# Minibinder design against a TIGR02444 family protein

The target is a TIGR02444 family protein from Gammaproteobacteria.

Target sequence: MCQGAHDATNRWDNPFWLYSLEQYKQPGCADFLLNAQDQYHLDINILLFIGWLSTQHKLFQPSASMDEIHNWQINNIRPIRQLRQRIKLLTKGPFYEACKQLELTGEQAQQALLFQVSKDWPTSRLSGYEVFESSIKRYLGEAKIINKEGWLQALYQHLQP

Starting binder: DDDEEEEEIIFEFDELEEIFRELLKLIKRFFRFVKKRKGDDDGEGSPPMKKLKKIKKVVKKALKEFLKRRKKVEEEEED

Computed backbone of the complex, before any changes:
């Protein structure tokens, strides 16, 4: 049996999506996340997810379900971004705006997938920062950026409500 | 006759047609994604379905106008 009206009404405007919208508006947060994406090729949605999970005291779990999210990125998000960039060079106006809205819809769909897979993850007794730090290490392993002085603390600060 | 303006127009038409068709393919995927995960009572009125329908309408209108413009250019070249 499919989920009832409760899951359907919350799937698209779920707590993780609402958190992401609010945090992205905070001063300096978007610039910090864009820098992480541009300089270190990090996925902004995964960083936001780890931040949101820390407020829920849940450790990030890279699992088989994350392959589906990766496939969504490859098959849908990346093509939309490439098309939007090409359109930006050709025209602006309602068509370009429709492409931007499609990209945003694709991002929201990705966050709905992340929210759904995380619903039954166990909570941790670790502090919010300890959960966050552990989750980032699971995501990035021994990447150089983790050792950059102050970077983890700054990222955590931008991702706190 | 080396008309660079007509060459640019033809190039833009081919690239735009490719973009329209890829966008419609992606929109079709998004409709399937939303329908697959909506449950029994999340019909055509749901917010994501309304948003996708609006996007689809804009893209289809743009494609229709593009095809009219392309046909007009082709008729002028035949004359």
């Amino acid at each position: 049996m499919c989920q009832g009206a409760h899951d359907a009404t919350n799937r698209w405007d779920n707590p993780f999506w609402l958190y992401s919208l609010e945090q992205y508006k905070q001063p300096g947060c978007a610039d910090f996340l864009l820098n992480a994406q541009d300089q270190y090729h990090l996925d902004i949605n995964i960083l936001l997810f780890i931040g949101w999970l820390s407020t829920q005291h849940k450790l990030f779990q890279p699992s088989a379900s994350m392959d589906e999210i990766h496939n969504w990125q490859i098959n849908n998000i990346r093509p939309i971004r490439q098309l939007r960039q090409r359109i930006k060079l050709l025209t602006k106006g309602p068509f370009y705006e429709a492409c931007k809205q499609l990209e945003l819809t694709g991002e929201q769909a990705q966050q709905a997938l992340l929210f759904q897979v995380s619903k039954d993850w166990p909570t941790s007794r670790l502090s919010g920062y300890e959960v966050f730090e552990s989750s980032i290490k699971r995501y990035l392993g021994e990447a150089k950026i983790i050792n950059k002085e102050g970077w983890l603390q700054a990222l955590y600060q931008h991702l706190q409500p | 006759d080396d008309d660079e303006e007509e060459e640019e127009i033809i190039f833009e038409f081919d690239e735009l047609e490719e973009i329209f068709r890829e966008l419609l393919k992606l929109i079709k995927r998004f409709f399937r994604f939303v329908k697959k995960r909506k449950g029994d009572d999340d019909g055509e009125g749901s917010p994501p379905m309304k948003k996708l329908k609006k996007i689809k309408k804009v893209v289809k209108k743009a494609l229709k106008e593009f095809l009219k413009r392309r046909k007009k250019v082709e008729e002028e070249e035949e004359d």

All structures and effects on binding described here were predicted by computation, not measured.

## The central loop and the end of helix 1

Trial 1 made D41Y at a binder loop residue with no stable target contact. The change was annotated as neutral for predicted affinity, so the starting design remained the parent, the best design so far. Y41 also found no partner, which probably left its ring with little to contribute.

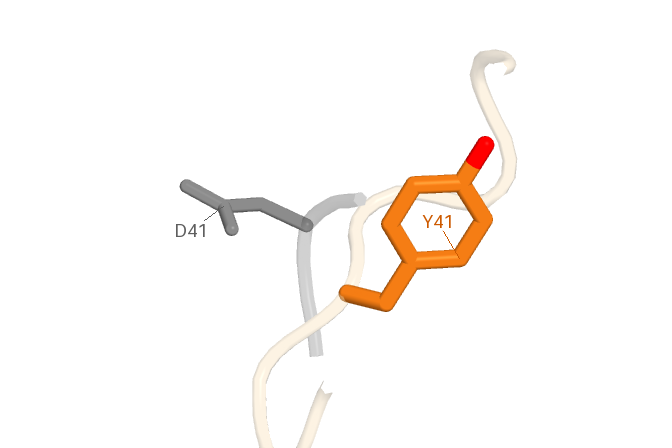
D41Y with the old binder overlaid on the new pose, old side chain gray and new orange; target residues, blue in close-ups, are too distant to appear. Only one of the repeated predictions is pictured each time, with dashes for its possible hydrogen bonds; the text counts only contacts that most of the models share.

Trial 2 made R29N/R37K in helix 1. R29 had hydrogen-bonded to the backbone of target N75, while R37 had a backbone hydrogen bond with target R11, a salt bridge with E68 and contact with L113. Our calculations indicated that the pair favored complex formation, and it became the parent. N29 hydrogen-bonded to target N76, which binder L26 now also touched, while K37 only grazed R11. The short amide may suit N76, but neither change was tested alone.

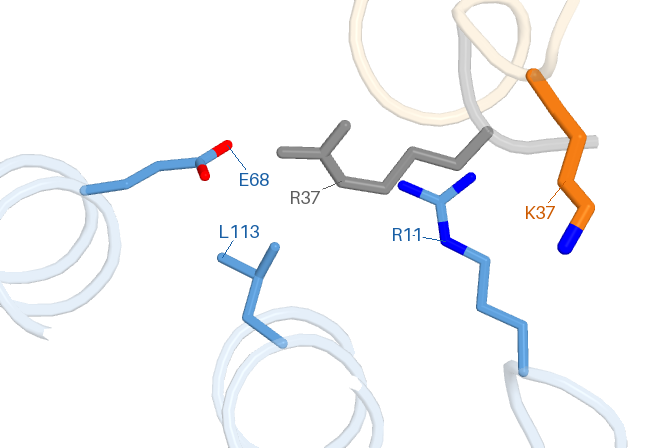
R37K with target R11, E68 and L113.

## Helix 1 opposite target P79 and I80

Trial 3 made L26D, replacing a leucine that lay against target N76, P79 and I80. The predicted interface was far worse than the parent's, and the change was dropped. The variant could not be placed on the target with confidence. Aspartate probably removed useful nonpolar packing and put a charge where shedding water is costly.

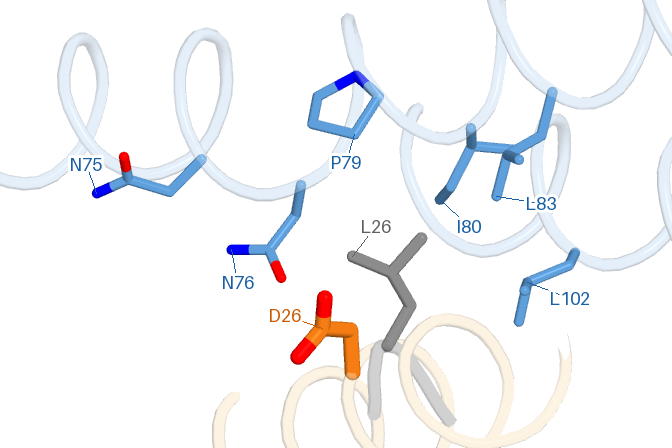
L26D overlaid on the parent's pose, with target N75, N76, P79, I80, L83 and L102.

Trial 4 made L26E/A62G, changing the same leucine and a helix 2 alanine that rested on target F95. The pair was annotated as strongly reducing predicted affinity and was discarded. E26 touched target I80 and hydrogen-bonded to N76, while binder N29 lost its bond to that residue. G62 hardly reached F95, and a new bond from binder K51 to target Q108 did not rescue the design. An acid at 26 again seemed unsuitable, though glycine may also have weakened helix 2.

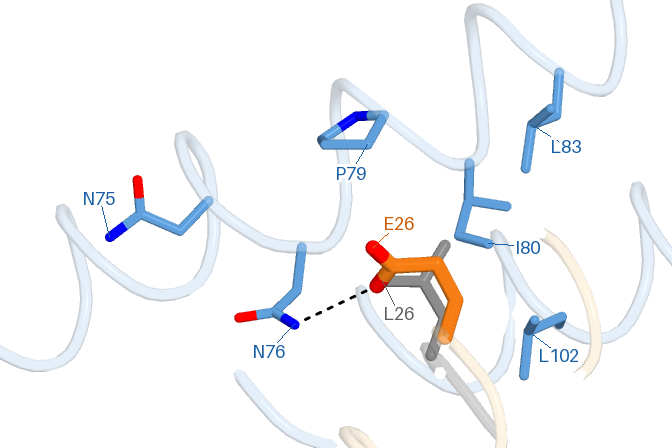
L26E with target N75, N76, P79, I80, L83 and L102.

## Helix 2 and the patch around target W12

Trial 5 made V58T, where valine had contacted target P94 and A98. Our calculations indicated no appreciable effect on complex formation, and the parent stayed. Threonine kept both contacts, probably because it shares valine's branched shape.

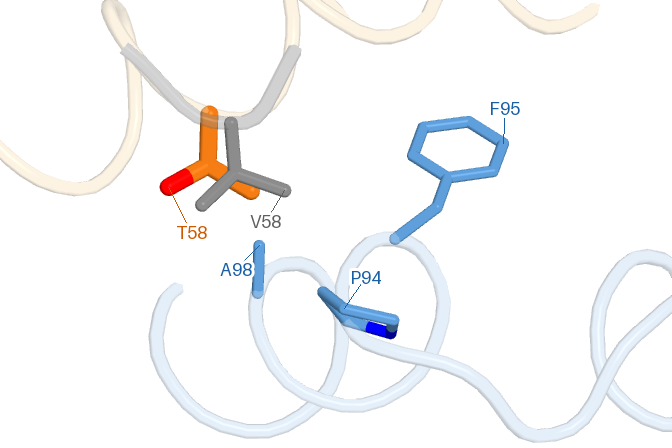
V58T with target P94, F95 and A98.

Trial 6 made E18K/I55E. E18, in helix 1, had only brushed target R86, while I55 lay against Q101 and L102. The modelled interface was far poorer than the parent's, and neither change was kept. K18 had no lasting contact, and E55 touched target L102 and hydrogen-bonded to T105. A carboxylate against leucine was a plausible cause, although the charge reversal near R86 could have contributed.

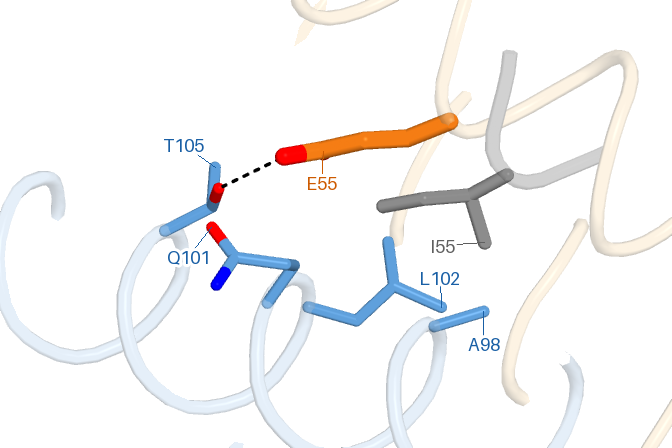
I55E with target A98, Q101, L102 and T105.

Trial 7 made F33L/K51N. F33, in helix 1, had packed against target W12, W72, A109 and L113, while K51 skimmed Q101, L104 and T105. The pair was annotated as sharply lowering predicted affinity and was set aside. L33 retained only W72 and L113, N51 just reached T105, and binder K37 picked up target W12. Lost aromatic packing may have mattered in this parent, but its effect could not be separated from that of K51N.

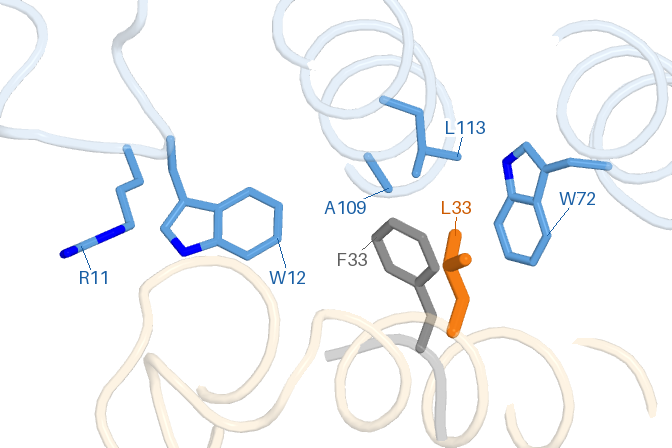
F33L with target R11, W12, W72, A109 and L113.

Trial 8 made P48M near the start of helix 2, where proline had touched target W12. Our calculations indicated that it favored complex formation, and it joined the parent. M48 kept W12 and extended to target T105 and Q108, although binder I19 lost contact with F95. The long, flexible, nonpolar side chain probably covered surface that proline could not reach.

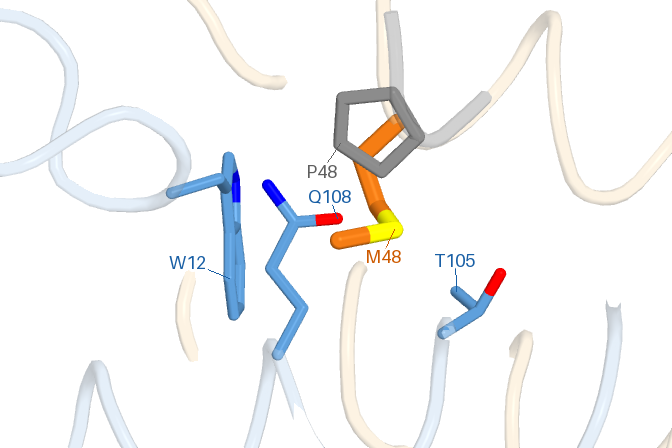
P48M with target W12, T105 and Q108.

Trial 9 made E12D/F33L/V58L. Binder loop residue E12 had grazed target L90, F33 had contacted W12, W72, A109 and L113, and V58 had contacted P94 and A98. The predicted interface roughly equalled the parent's, so none was adopted. D12 had no stable contact, L33 kept only W72, and L58 kept only A98. Leucine at 33 was therefore tolerable here. Either K51N drove the loss in trial 7, or other differences, such as M48 covering target W12, compensated this time.

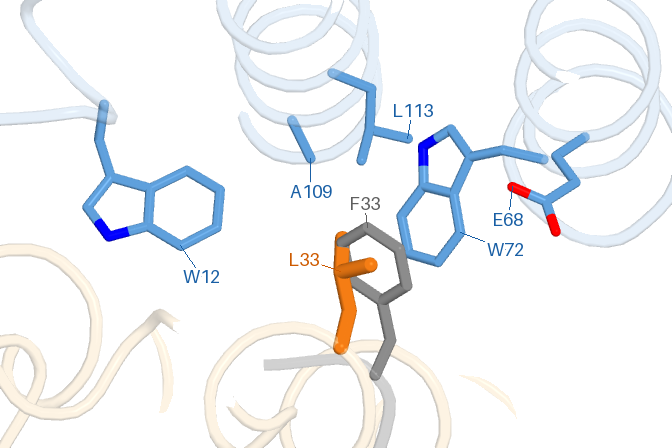
F33L with target W12, E68, W72, A109 and L113.

Trial 10 revisited V58T in the M48 parent, where valine still met target P94 and A98. It was annotated as neutral for predicted affinity and was not retained. Both contacts survived again, suggesting that this site accepts a hydroxyl without rewarding it.

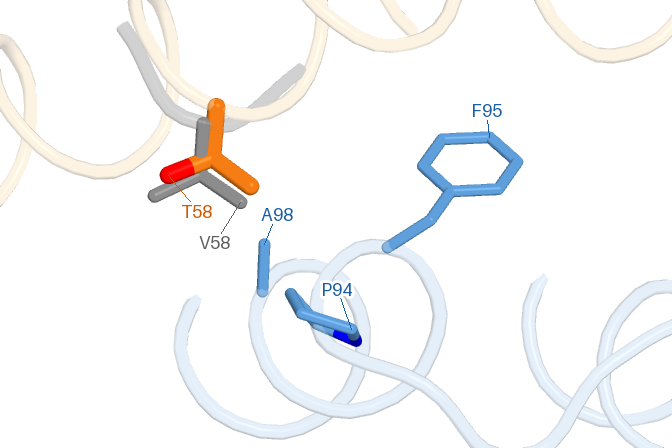
V58T with target P94, F95 and A98.

## Helix 1 from target L83 to R11

Trial 11 made E22Q, where glutamate had leaned on target L83. Our calculations indicated that it was neutral toward complex formation, and the parent stood. Q22 kept the contact, which probably depended on the side chain's carbon stem more than its charge.

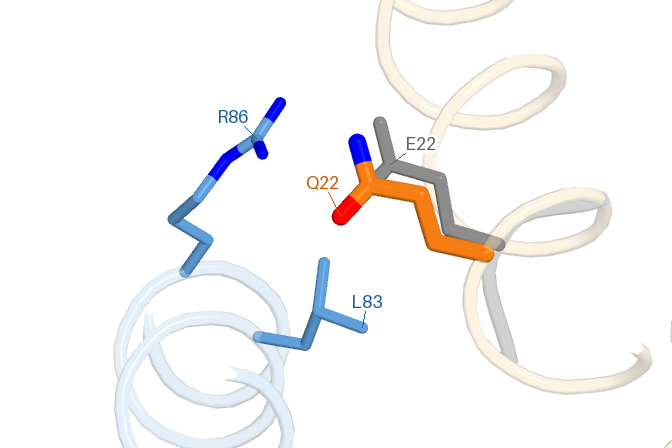
E22Q with target L83 and R86.

Trial 12 made L16R/L23I/L26F. L16 had lightly touched target L90 and F95, L23 had contacted L83, F95, C99 and L102, and L26 lay on P79 and I80. The predicted interface was worse than the parent's, and the set was dropped. R16 skimmed L90 and T91, I23 lost F95, and F26 added N76 and L83. Binder I19 regained target F95, and binder D40 met target R11. Broader contact thus brought no benefit. The ring at 26 may have fitted poorly, but either other change could have been responsible.

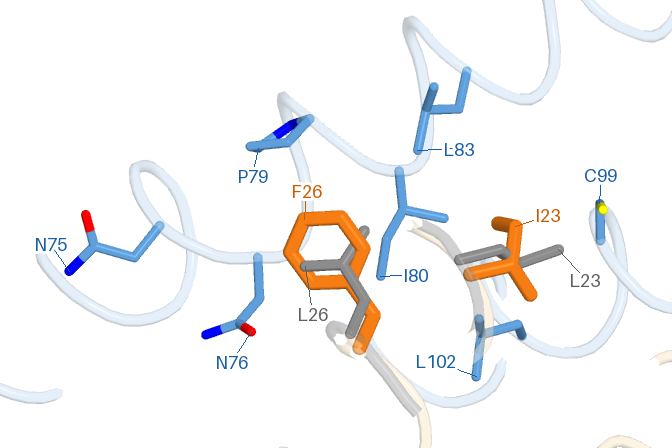
L26F and L23I with target N75, N76, P79, I80, L83, C99 and L102.

Trial 13 made E22K/K37R/L63Q. E22 had rested on target L83, and L63, in helix 2, had no stable contact. In this parent, K37 had a backbone hydrogen bond with target R11 and a salt bridge with E68. The set was annotated as enhancing predicted affinity and became the parent. The restored R37 kept both interactions and added packing against R11, K22 still touched L83, and Q63 stayed off the target. Both K22 and R37 sat near like charges, target R86 and R11 respectively, so the contacts did not clearly explain the gain.

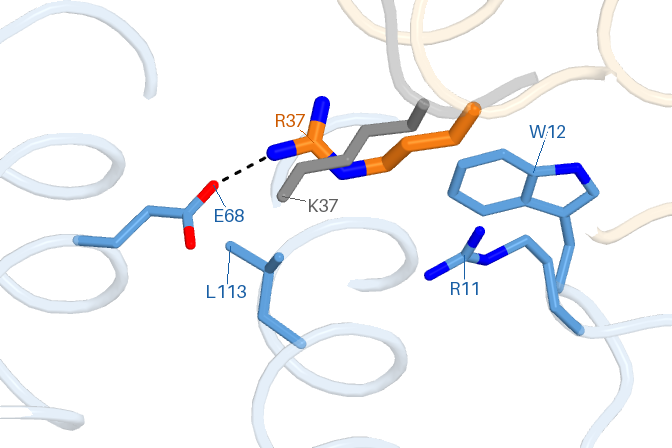
K37R with target R11, W12, E68 and L113.

Trial 14 made E7W/L26W. Loop residue E7 had no stable contact, while L26 lay on target P79 and I80. Our calculations indicated that the pair disfavored complex formation, and it was discarded. W7 reached target L90 and F95, but W26 retained only I80. As with phenylalanine, a bulky ring at 26 may have fitted less well than leucine, though neither was tested alone.

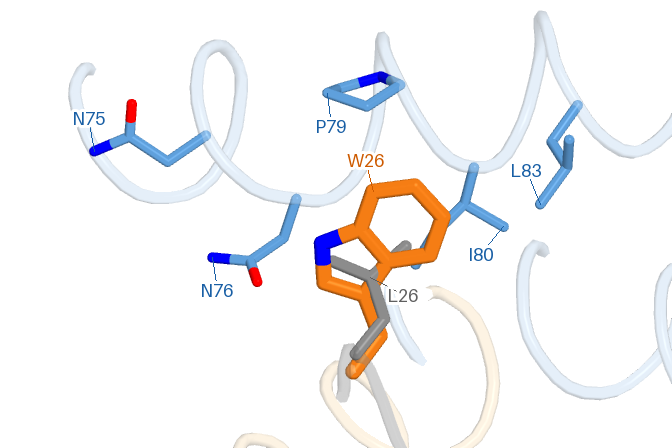
L26W with target N75, N76, P79, I80 and L83.

Trial 15 made E15Q/F30W/P47I. E15 had brushed target R86, and P47, in helix 2, had brushed N10. F30 had nestled among target W72, N76, I80, L102, T105 and G106. The modelled interface was comparable to the parent's, and nothing was carried forward. Q15 hydrogen-bonded to R86, I47 met target W12 and D13, and binder M48 reached A109. W30 gained a hydrogen bond to N76 but lost I80, while binder L26 lost P79. These gains and losses may have cancelled.

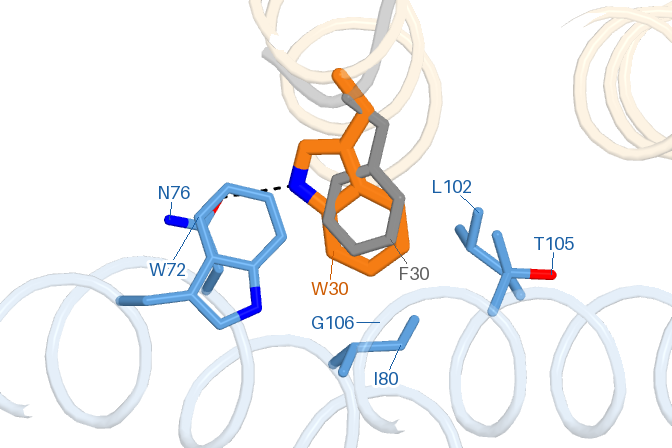
F30W with target W72, N76, I80, L102, T105 and G106.

Trial 16 made R37N/V58T. R37 had engaged target R11 and E68, and V58 had touched P94 and A98. The pair was annotated as neutral for predicted affinity, leaving the parent in place. N37 kept the backbone hydrogen bond with R11 and met target W12, while T58 preserved valine's contacts. Since V58T alone had been neutral, the lost salt bridge with E68 appeared dispensable.

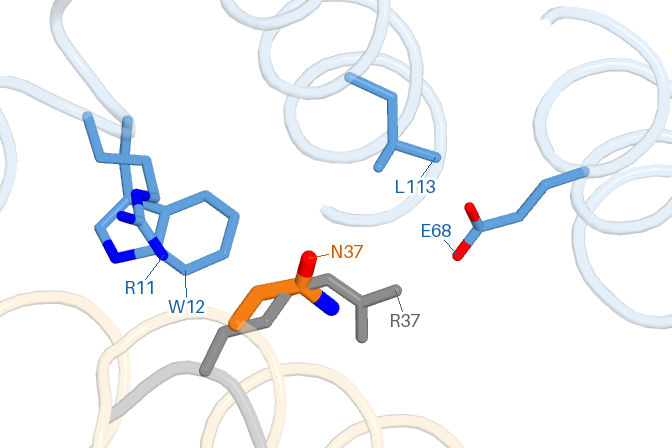
R37N with target R11, W12, E68 and L113.

## The patch around target I87 and F95

Trial 17 made L16I/L23Q/D41G. L16 had contacted target L90, L23 had contacted L83, F95 and C99, and D41 had skirted N10, R11 and W12. Our calculations indicated little effect on complex formation, and the set was not adopted. I16 kept L90, Q23 kept only C99, and G41 had no stable contact. Binder I19 regained target F95, perhaps offsetting the packing lost at 23.

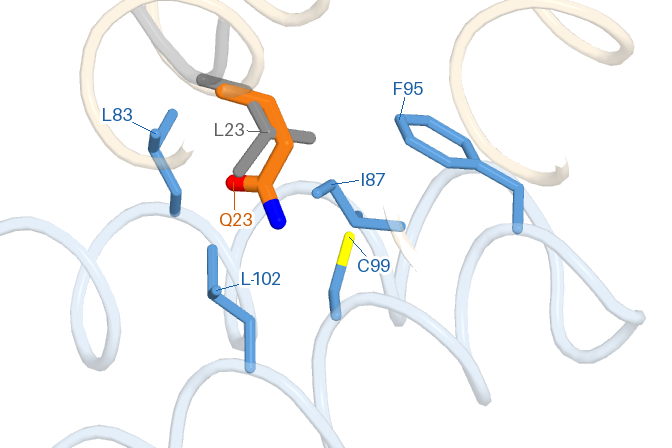
L23Q with target L83, I87, F95, C99 and L102.

Trial 18 made I19R/D41Q/I55V. I19 had packed against target L83, R86 and I87, D41 had skirted N10, R11 and W12, and I55 had contacted A98, Q101 and L102. The predicted interface was far worse than the parent's, and the set was dropped. R19 kept isoleucine's partners but brought a positive charge beside R86, and binder K22 lost L83. V55 reached only A98, and Q41 had no stable contact. Since position 41 had tolerated other changes, charge at 19 and reduced packing at 55 were the likelier causes.

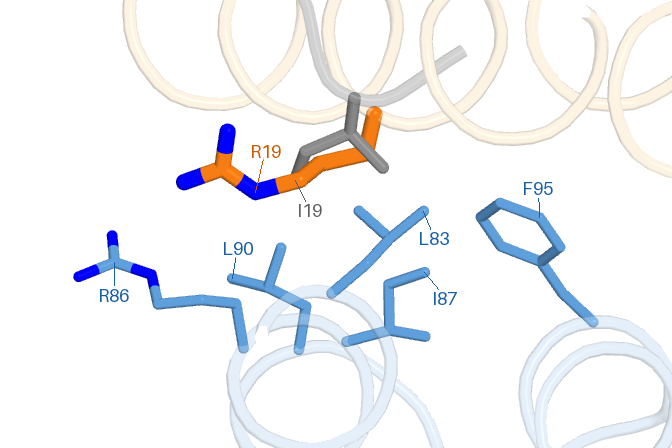
I19R with target L83, R86, I87, L90 and F95.

## The final design

The best design came from trial 13 and carried E22K/R29N/P48M/L63Q, with position 37 back at its original arginine. It was predicted to bind far better than the start, with a confidently modelled interface.

Final binder: DDDEEEEEIIFEFDELEEIFRKLLKLIKNFFRFVKKRKGDDDGEGSPMMKKLKKIKKVVKKAQKEFLKRRKKVEEEEED

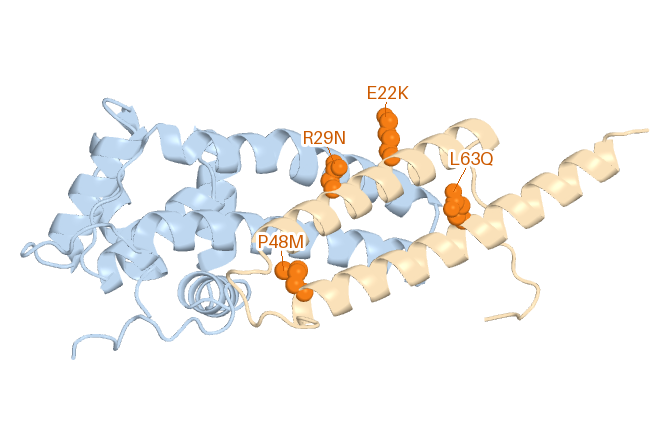
The final complex, target pale blue and binder pale orange, with side chains that differ from the start as orange spheres.

## What the predictions favor

The predictions favor a largely nonpolar binder face across both helices. On helix 1, this means I19 against target L83 and I87, L26 against P79 and I80, and an aromatic at 30 between W72 and L102. F33 covers target W12 and W72, although leucine was tolerated in one setting. On helix 2, they favor I55 against target A98 and L102, and methionine at 48 spanning W12, T105 and Q108, the only gain traced to a single change. Binder F20, I27, V34 and V59 add nonpolar contacts but were never varied.

Among polar residues, N29 bonded to target N76 is worth keeping, though it arrived with another change, as did K22 and Q63. Binder positions 22, 37, 41 and 58 appeared permissive, and 23 accepted glutamine in combination.

The predictions argue most clearly against an acid at 26. With less certainty, because the changes came in groups, they also disfavor large rings at 26, arginine at 19, a charged or smaller residue at 55, asparagine at 51 and glycine at 62. Added contacts did not reliably improve predicted binding when existing nonpolar packing was disturbed.